User: The target is a bacterial tRNA-binding domain-containing protein: MTTITYEEFERVNLRSGTIVKVEEFPRAKKPAFKVWADFGPEIGVLQTSAQVTVHYTPQFLIGRQIVGCVNLGEKNIAGFTSQFLLVGFADESGAICLITVDPKVPNGQKMH
The starting antibody Fv, numbered sequentially along each chain, is: VH: EVQLVESGGGLVQPGGSLRLSCAASEFTVSDYWMSWVRQAPGKGLEWVSVIMRDGDTEYADSVKGRFTISRDNSKNTLYLQMNSLRAEDTGVYYCARTDSKGLAYWGQGTLVTVSS VL: DIQMTQSPSSLSASVGDRVTITCQASQDIDDELNWYQQKPGKAPKLLIFDATRLHTGVPSRFSASGSGTDFTFTISSLQPEDIATYYCHQDYSDRDTFGQGTRLEIK

In silico complex, binder last:
């Protein structure tokens, strides 16, 4: 297993955020929601397409604290620009389970 | 378990029509992109058509204008209406569900034979 | 449409051999490439999705790699039950396409 430096780890910009808006995304070929998350005053609200439709509904997602990677650049999916990666883990079926922060923290906190 | 069951295949003369059905269980067809894929005897897989969650459709050029994909959400069933059938339309027709894992769920297929 | 060129068209190998099948896309499809196994009279079975990810219940002797235009599928040690036709499939565009298939037989 190749080791990395602490500096390399810190270049991955993982931030705490809160989901503020969720929309259906019927034009996405693979089932997904449009998700907006508030990453605090310095970063602001960013959007993404996220394949989190197996375990979550829009009502369940709104207001939840999540972790996002904000420095991977932008990606366009079916005309919708993704500005962050909503991070999680695949369960045994391959469905995404989201990471949250407990207890809650301010939005925009950098993971260290 | 998720299941897809095709029906409606059979023997038909060139120029004829058939309607294929795909009954789905354990999921709602309108929540997913749903596809028809066919396979001529001894040949490879050929994508035929898709119906998207919002009801928009796409078709392979070989069937466009002759085939119509549709669904009936009250019956949780996908359809393929095939008109102006040709010998080259002969094959096994599968329905499949698109999700985050490509085409993970397929029916058993239904055979369509177009012959004089 | 995105053309998927699969190689070889057929392949004979012995039990225990390492088997490699390739698939080339006519344009960059990122990692939107899947691999299927099909036995005679049966529906295709998903083995690999998103170019590299093993579907649930698929034996670990199956693996795949690649992104962009060039993709590789590998069986590390061929077993008798692996006799089948294998297909690559892109789901990058609204209009899916499959490779022409690779028929795998035991010598």
């Amino acid at each position: 297993m190749t080791t990395i430096t602490y500096e390399e780890f810190e270049r991955v910009n993982l931030r705490s955020g809160t989901i503020v808006k969720v929309e259906e995304f019927p034009r996405a070929k693979k089932p997904a929601f449009k998700v907006w998350a508030d990453f605090g005053p310095e970063i602001g609200v960013l959007q993404t397409s996220a394949q989190v439709t197996v375990h979550y509904t829009p009502q369940f997602l709104i207001g939840r604290q999540i972790v996002g990677c904000v420095n991977l650049g932008e990606k366009n999916i079916a005309g919708f620009t993704s500005q962050f990666l909503l991070v999680g883990f695949a369960d045994e079926s391959g469905a995404i389970c989201l990471i949250t922060v407990d207890p809650k923290v301010p939005n925009g906190q950098k993971m260290h | 378990e998720v299941q897809l069951v095709e029906s409606g295949g059979g023997l038909v003369q060139p120029g004829g029509s058939l309607r294929l059905s795909c009954a789905a269980s354990e999921f709602t067809v309108s929540d997913y992109w749903m596809s028809w894929v066919r396979q001529a005897p001894g040949k490879g897989l050929e994508w035929v058509s898709v119906i998207m969650r919002d009801g928009d459709t796409e078709y392979a050029d070989s069937v466009k204008g002759r085939f119509t994909i549709s669904r009936d959400n009250s019956k949780n069933t996908l359809y393929l209406q095939m008109n102006s059938l040709r010998a080259e339309d002969t094959g096994v027709y599968y329905c499949a569900r698109t999700d985050s894992k490509g085409l993970a769920y397929w029916g058993q297929g239904t055979l369509v034979t177009v012959s004089s | 449409d995105i053309q998927m060129t699969q190689s070889p068209s057929s392949l004979s190998a012995s039990v225990g051999d390492r088997v490699t099948i390739t698939c080339q896309a006519s344009q960059d499809i990122d990692d939107e490439l899947n691999w299927y196994q099909q036995k005679p009279g049966k529906a295709p079975k998903l083995l690999i999705f998103d170019a590299t990810r093993l579907h649930t219940g698929v034996p670990s002797r199956f693996s795949a790699s690649g992104s962009g235009t060039d993709f590789t599928f590998t069986i590390s040690s061929l077993q008798p039950e692996d006799i089948a036709t294998y297909y690559c499939h892109q789901d990058y565009s609204d209009r899916d396409t499959f490779g022409q298939g690779t028929r795998l037989e035991i010598k």

Every structure and effect discussed here is computed, and none comes from a binding measurement.

The first candidate changes heavy-chain R to Q at position 53 and light-chain D to N at position 96. What happens?

Advisor: The pair is predicted to be deleterious, so the starting design remains the template. Heavy-chain R53, in CDR-H2, hydrogen bonds to the target's backbone at F25, P26 and A28, while light-chain D96, in CDR-L3, forms a salt bridge with the target's K29. Both replacements are uncharged, and glutamine has less reach than arginine. Either could matter, but the candidate cannot be placed reliably on the target.

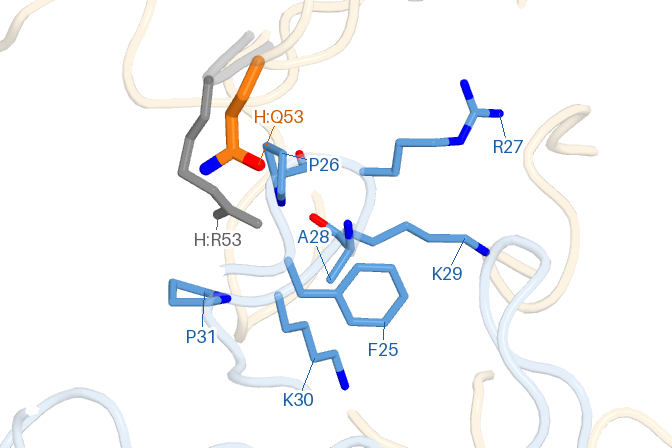
Heavy-chain R to Q at position 53 is shown beside target residues F25 through P31, with the old side chain gray, the new one orange and the target blue. Throughout, dashed lines are the polar contacts of just the one model drawn; a bond that most other predictions lack is treated as absent in the text.

User: What about heavy-chain D to E at position 54 with G to M at position 102?

Advisor: Predicted binding is reduced, and the template stays. Heavy-chain D54 pairs with the target's R27, and G102, in CDR-H3, just grazes the target's K30. Glutamate keeps the charge, whereas methionine adds bulk where there may be little room. Crowding is only a guess, since no dependable complex emerges.

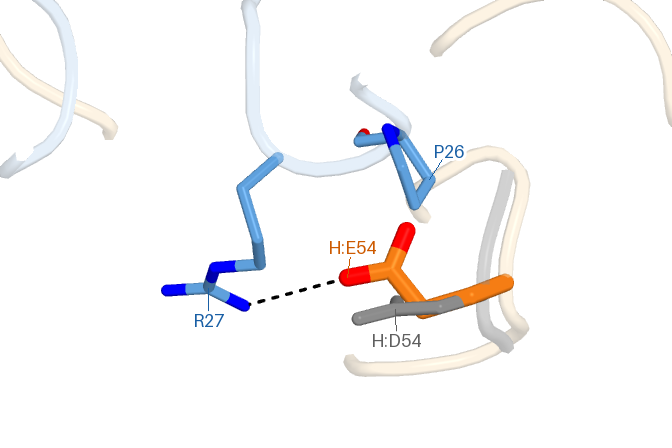
Heavy-chain D to E at position 54 is shown with target P26 and R27.

User: And heavy-chain D to E at position 56 with G to Y at position 102?

Advisor: This candidate is less likely to bind, by the model, and is set aside. Heavy-chain D56 also forms a salt bridge with the target's R27, which a longer acid could in principle keep. The binding arrangement is again uncertain. Enlarging heavy-chain G102 is the common thread with the previous candidate, though neither isolates it.

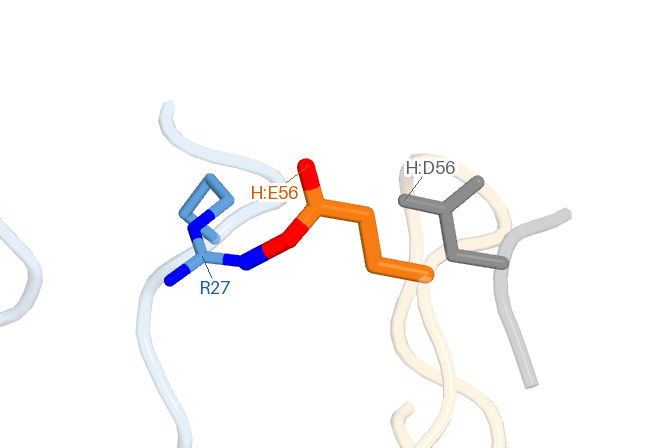
Heavy-chain D to E at position 56 is shown with target R27.

User: How does heavy-chain K to R at position 101 fare with light-chain D to Y at position 30?

Advisor: Predicted binding is much stronger, and this becomes the template. In CDR-L1, light-chain Y30 trades a salt bridge with the target's K75 for close contact with that residue, and light-chain Y92 gains a hydrogen bond to the target's N76 backbone. Heavy-chain K101 bonds to the target's S93 backbone, whereas R101 only brushes G94. Some contacts with the target's P26 and K29 also go. An aromatic ring lying along lysine's hydrocarbon stem is a plausible source of the gain, but the mutations arrive together.

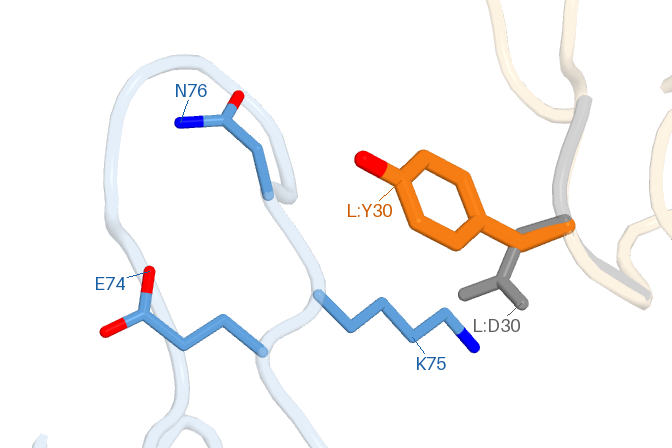
Light-chain D to Y at position 30 is shown with target E74, K75 and N76, with the old binder overlaid on the new pose.

User: What follows from heavy-chain G to K at position 102 and light-chain D to W at position 91?

Advisor: They are expected to reduce affinity sharply, so neither is kept. Light-chain D91, in CDR-L3, forms a salt bridge with the target's K30 and a backbone hydrogen bond with K29. Tryptophan removes that acid, while heavy-chain K102 would bring positive charge near the same K30. Repulsion and crowding are both possible, though the model finds no trustworthy pose.

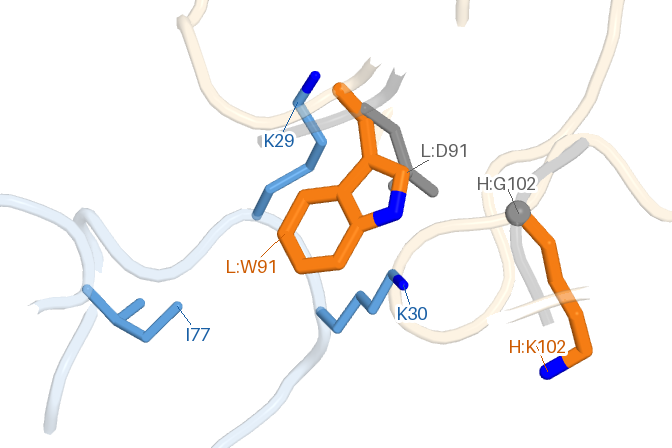
Light-chain D to W at position 91 and heavy-chain G to K at position 102 are shown with target K29, K30 and I77, with the candidate overlaid on the template's pose.

User: Suppose heavy-chain W goes to G at position 33, and light-chain E to T at position 32?

Advisor: Predicted binding is improved, and both mutations enter the template. Heavy-chain W33, in CDR-H1, rests against the target's A28 and K29, while glycine hardly reaches K29. However, heavy-chain M52 now meets that lysine, and heavy-chain R53 engages the target's F25 backbone and P26. Removing the ring may let CDR-H2 settle closer. Light-chain T32 gives up salt bridges to the target's K30 and K75, and light-chain D31, D50 and Y92 lose polar contacts too, so the net gain may conceal a cost.

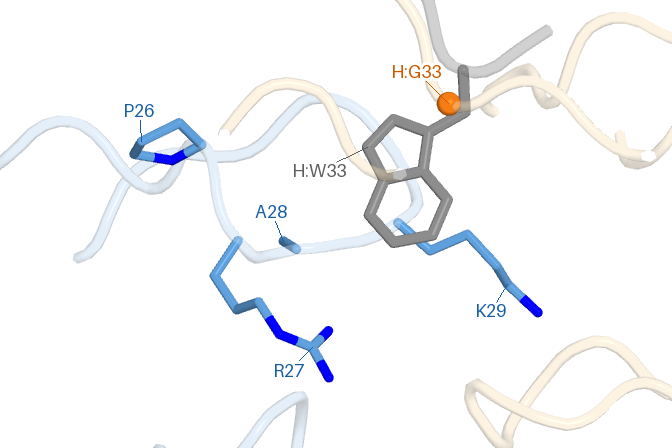
Heavy-chain W to G at position 33 is shown with target P26, R27, A28 and K29.

User: What about heavy-chain R to S at position 101 with light-chain T to E at position 32?

Advisor: This combination is predicted to be beneficial and becomes the template. Restored light-chain E32 again bridges the target's K30 and K75, and light-chain Y92 recovers its bond to the target's N76 backbone. Heavy-chain S101 has no lasting contact, where R101 in the preceding template bonds to the target's S93 backbone, but neighboring S100 now hydrogen bonds to the target's Q51. An acid between lysines makes chemical sense, although the serine may contribute as well.

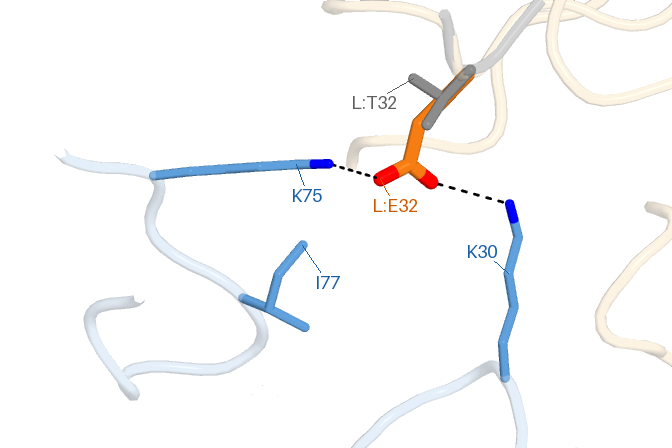
Light-chain T to E at position 32 is shown with target K30, K75 and I77.

User: And heavy-chain D to F at position 56 with light-chain E to Q at position 32?

Advisor: Predicted binding is weaker, so the template stands. Heavy-chain F56 still touches the target's R27 but cannot form aspartate's salt bridge, and heavy-chain E58 loses its own bridge to that arginine. Light-chain Q32 offers a hydrogen bond to the target's K30 in place of charge pairing with K30 and K75. Similar contact without the charge appears to be a poor exchange.

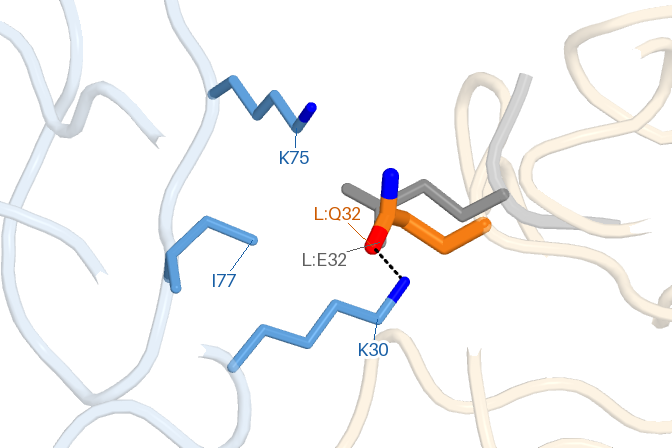
Light-chain E to Q at position 32 is shown with target K30, K75 and I77.

User: What does heavy-chain D to E at position 54 do alongside T to Y at position 98?

Advisor: The pair is predicted to be neutral and is not adopted. Heavy-chain E54 gains a salt bridge to the target's R27 but loses D54's backbone bond to P26. Heavy-chain Y98, in CDR-H3, leans on the target's K29 as threonine does. Elsewhere on the heavy chain, Y32 reaches the target's P31, while E58 and S100 lose their links to R27 and Q51. Gains and losses seem to cancel.

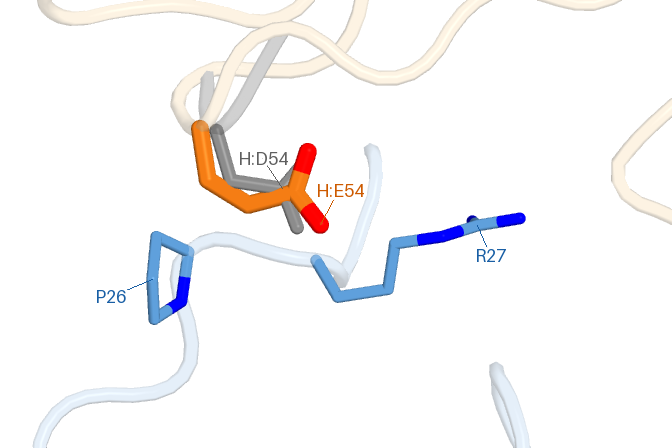
Heavy-chain D to E at position 54 is shown with target P26 and R27.

User: How about heavy-chain G to V at position 33 and light-chain Y to K at position 92?

Advisor: These mutations are expected to reduce affinity and are dropped. Heavy-chain V33 makes fuller contact with the target's K29, yet heavy-chain V50 loses that contact, and R53 and D54 lose bonds to the target's backbone. Light-chain Y92 lies against the target's K75 and I77 and bonds to the N76 backbone, whereas lysine only skims N76 and I77. Light-chain Y30 takes over some of these contacts, apparently not enough.

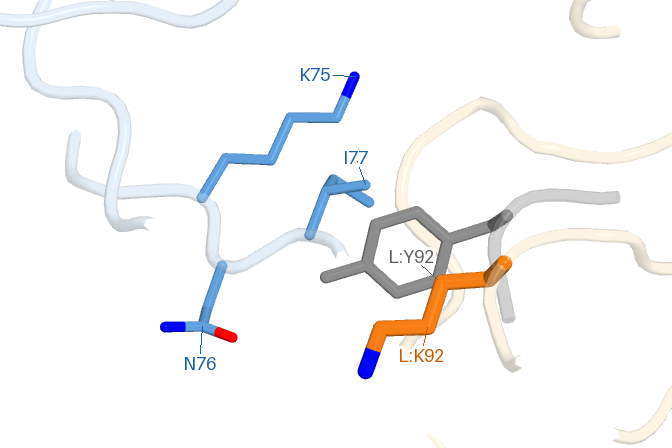
Light-chain Y to K at position 92 is shown with target K75, N76 and I77.

User: What if light-chain Y goes to D at position 30, and D to E at position 91?

Advisor: Predicted binding is greatly reduced, and the template is retained. Light-chain D30 regains its salt bridge with the target's K75 but lacks tyrosine's snug fit there and its hydrogen bond to the E74 backbone. Light-chain E91 keeps the bridge to the target's K30. Bonds from heavy-chain R53 and S100 and light-chain Y92 also disappear, suggesting that suitable charges cannot make up for a poorer fit.

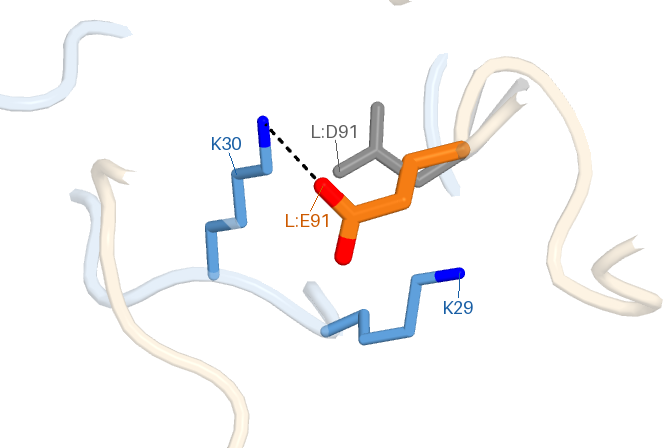
Light-chain D to E at position 91 is shown with target K29 and K30.

User: And light-chain Y to A at position 30 with D to M at position 96?

Advisor: This candidate is far less likely to bind, by the model, and is discarded. Alanine removes the ring that meets the target's E74 and K75, and methionine removes an acidic partner of the target's K29. With no reliable structure, their shares of the loss are unknown.

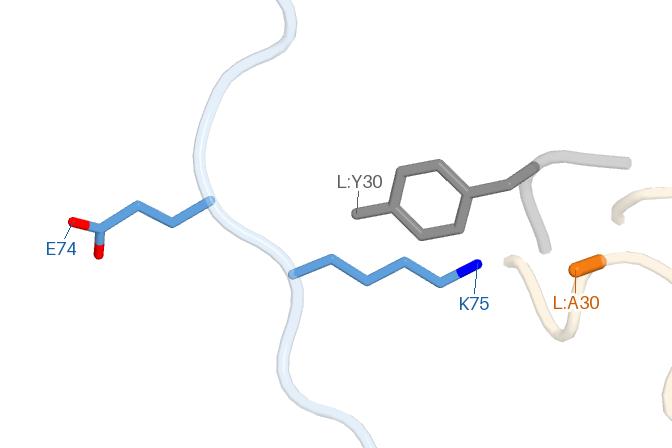
Light-chain Y to A at position 30 is shown with target E74 and K75.

User: What about light-chain D to Q at position 91 and D to Y at position 94?

Advisor: The pair is predicted to be strongly deleterious, so nothing carries forward. In the template, light-chain D91 and D94 form salt bridges with the target's K30 and R27, respectively. The candidate's placement is unresolved, but stripping negative charge from CDR-L3 plausibly suits this basic target loop badly.

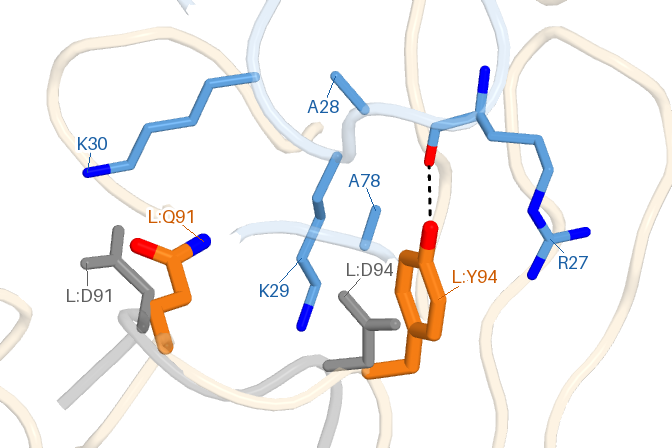
Light-chain D to Y at position 94 and D to Q at position 91 are shown with target R27, A28, K29, K30 and A78.

User: How does heavy-chain T to F at position 98 fare with light-chain D to Y at position 94?

Advisor: Predicted binding is much weaker, and the template holds. Heavy-chain F98 extends its contact from the target's K29 to K30. Light-chain Y94 hydrogen bonds to the target's R27 and nestles against R27, K29 and A78. Yet salt bridges to R27 from both light-chain D94 and heavy-chain E58 are gone, as is heavy-chain R53's bond to the target's K30 backbone. The added surface seems not to repay those losses.

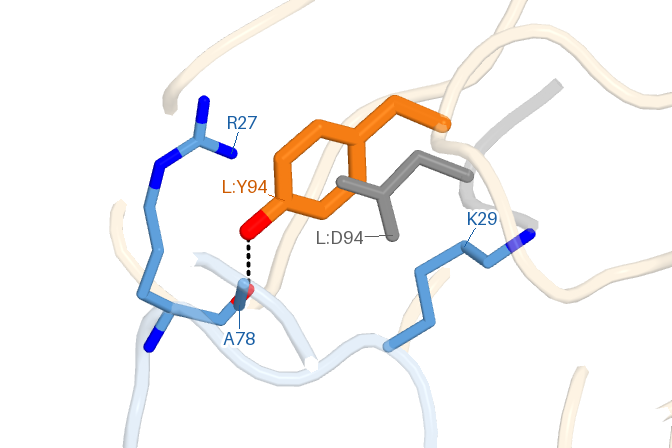
Light-chain D to Y at position 94 is shown with target R27, K29 and A78.

User: What happens with heavy-chain S to N at position 100 and light-chain Y to W at position 92?

Advisor: Predicted binding is reduced, so both are left out. Heavy-chain N100 touches the target's P31 and Q51 without serine's hydrogen bond to Q51. Light-chain W92 makes only glancing contact with the target's K75 and N76, and light-chain Y30 and E32 lose their polar links to the target's E74 and K75. Tryptophan, larger and lacking the hydroxyl, may unsettle this patch.

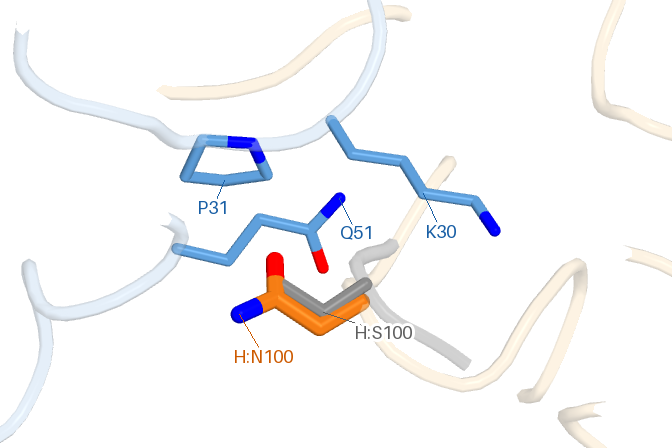
Heavy-chain S to N at position 100 is shown with target K30, P31 and Q51.

User: And heavy-chain D to N at position 56 with light-chain R to S at position 53?

Advisor: This pair is predicted to be deleterious, leaving the template in place. Heavy-chain N56 stays beside the target's R27 without a salt bridge, and heavy-chain E58's bridge goes too, as it does with F56. In CDR-L2, light-chain S53 seems too short to keep arginine's hydrogen bond to the target's G94 backbone. Either loss could be responsible.

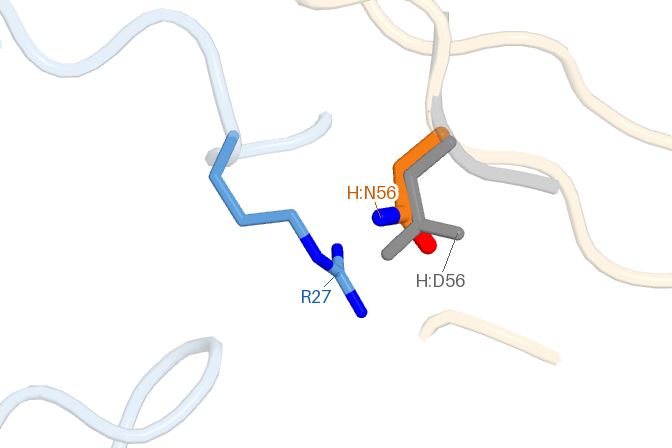
Heavy-chain D to N at position 56 is shown with target R27.

User: What about light-chain Y to K at position 30 and D to Y at position 91?

Advisor: They are expected to reduce affinity substantially and are not kept. Lysine would put positive charge next to the target's K75, while tyrosine removes an acid serving the target's K30. Both look electrostatically unfavorable, though no credible pose is available to confirm it.

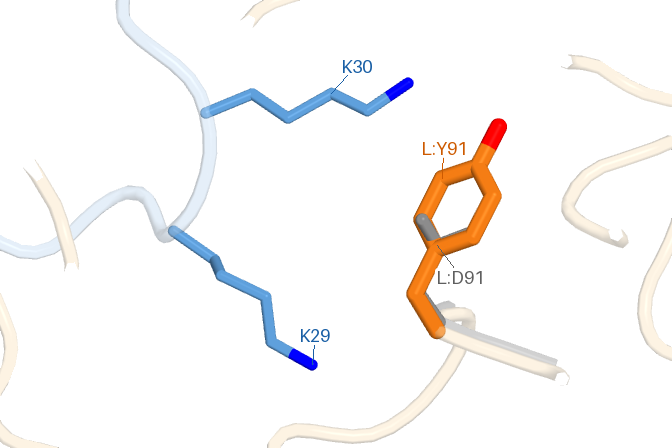
Light-chain D to Y at position 91 is shown with target K29 and K30.

User: How do heavy-chain T to F at position 98 and S to T at position 100 fare?

Advisor: Predicted binding is essentially unchanged, and the template stays. Heavy-chain F98 keeps contact with the target's K29, and T100 trades the hydrogen bond to the target's Q51 for contact with P31 and Q51. Since F98 is tolerated here, light-chain Y94 is the likelier cause of the large drop when those two are combined.

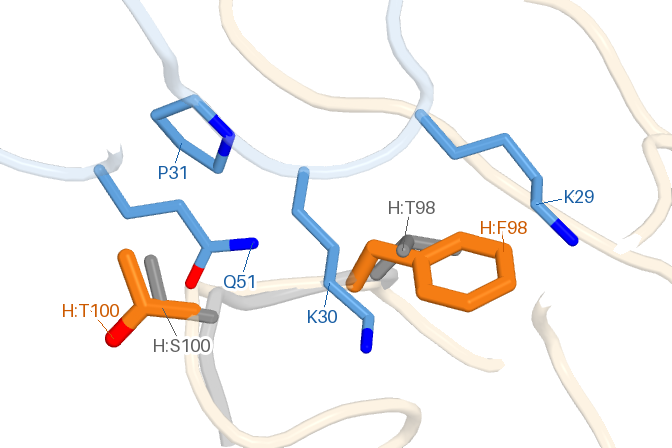
Heavy-chain S to T at position 100 and T to F at position 98 are shown with target K29, K30, P31 and Q51.

User: Which design comes out best overall?

Advisor: It is the template carrying heavy-chain W to G at position 33 and K to S at position 101, plus light-chain D to Y at position 30. Its interface is confidently modelled, and its predicted binding is far stronger than the starting design's.

Its sequence is: VH: EVQLVESGGGLVQPGGSLRLSCAASEFTVSDYGMSWVRQAPGKGLEWVSVIMRDGDTEYADSVKGRFTISRDNSKNTLYLQMNSLRAEDTGVYYCARTDSSGLAYWGQGTLVTVSS VL: DIQMTQSPSSLSASVGDRVTITCQASQDIYDELNWYQQKPGKAPKLLIFDATRLHTGVPSRFSASGSGTDFTFTISSLQPEDIATYYCHQDYSDRDTFGQGTRLEIK

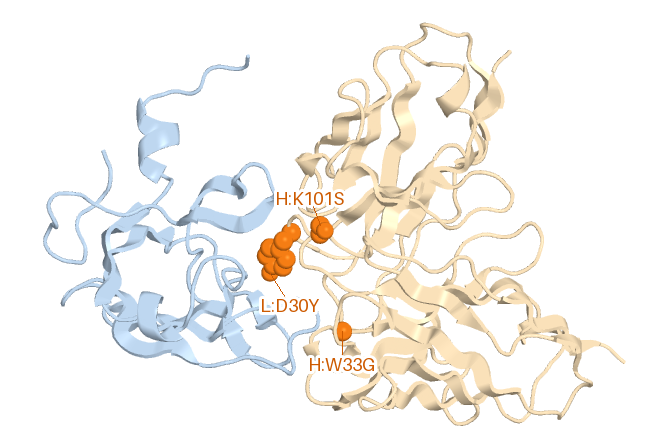
The whole final complex is shown with the target pale blue, the binder pale orange and side chains that differ from the start as orange spheres.

User: So what does this target want from a binder?

Advisor: The predictions favor acids around its basic loop: heavy-chain D56 and E58 and light-chain D94 for the target's R27, light-chain D96 for K29, and light-chain D91 and E32 for K30, with E32 also reaching K75. They favor tyrosines at light-chain positions 30 and 92 against the target's E74 through I77, and long, hydrogen-bonding arginines at position 53 of each chain to grip the target's backbone. Glycine at heavy-chain position 33 seems to leave useful room, while heavy-chain positions 54, 98 and 100 tolerate some variation.

Because the mutations come in pairs, these individual roles are inferred. On that basis, the predictions advise against neutralizing those acids, replacing light-chain D91 or either tyrosine, enlarging heavy-chain G102, and placing positive charge beside the target's lysines.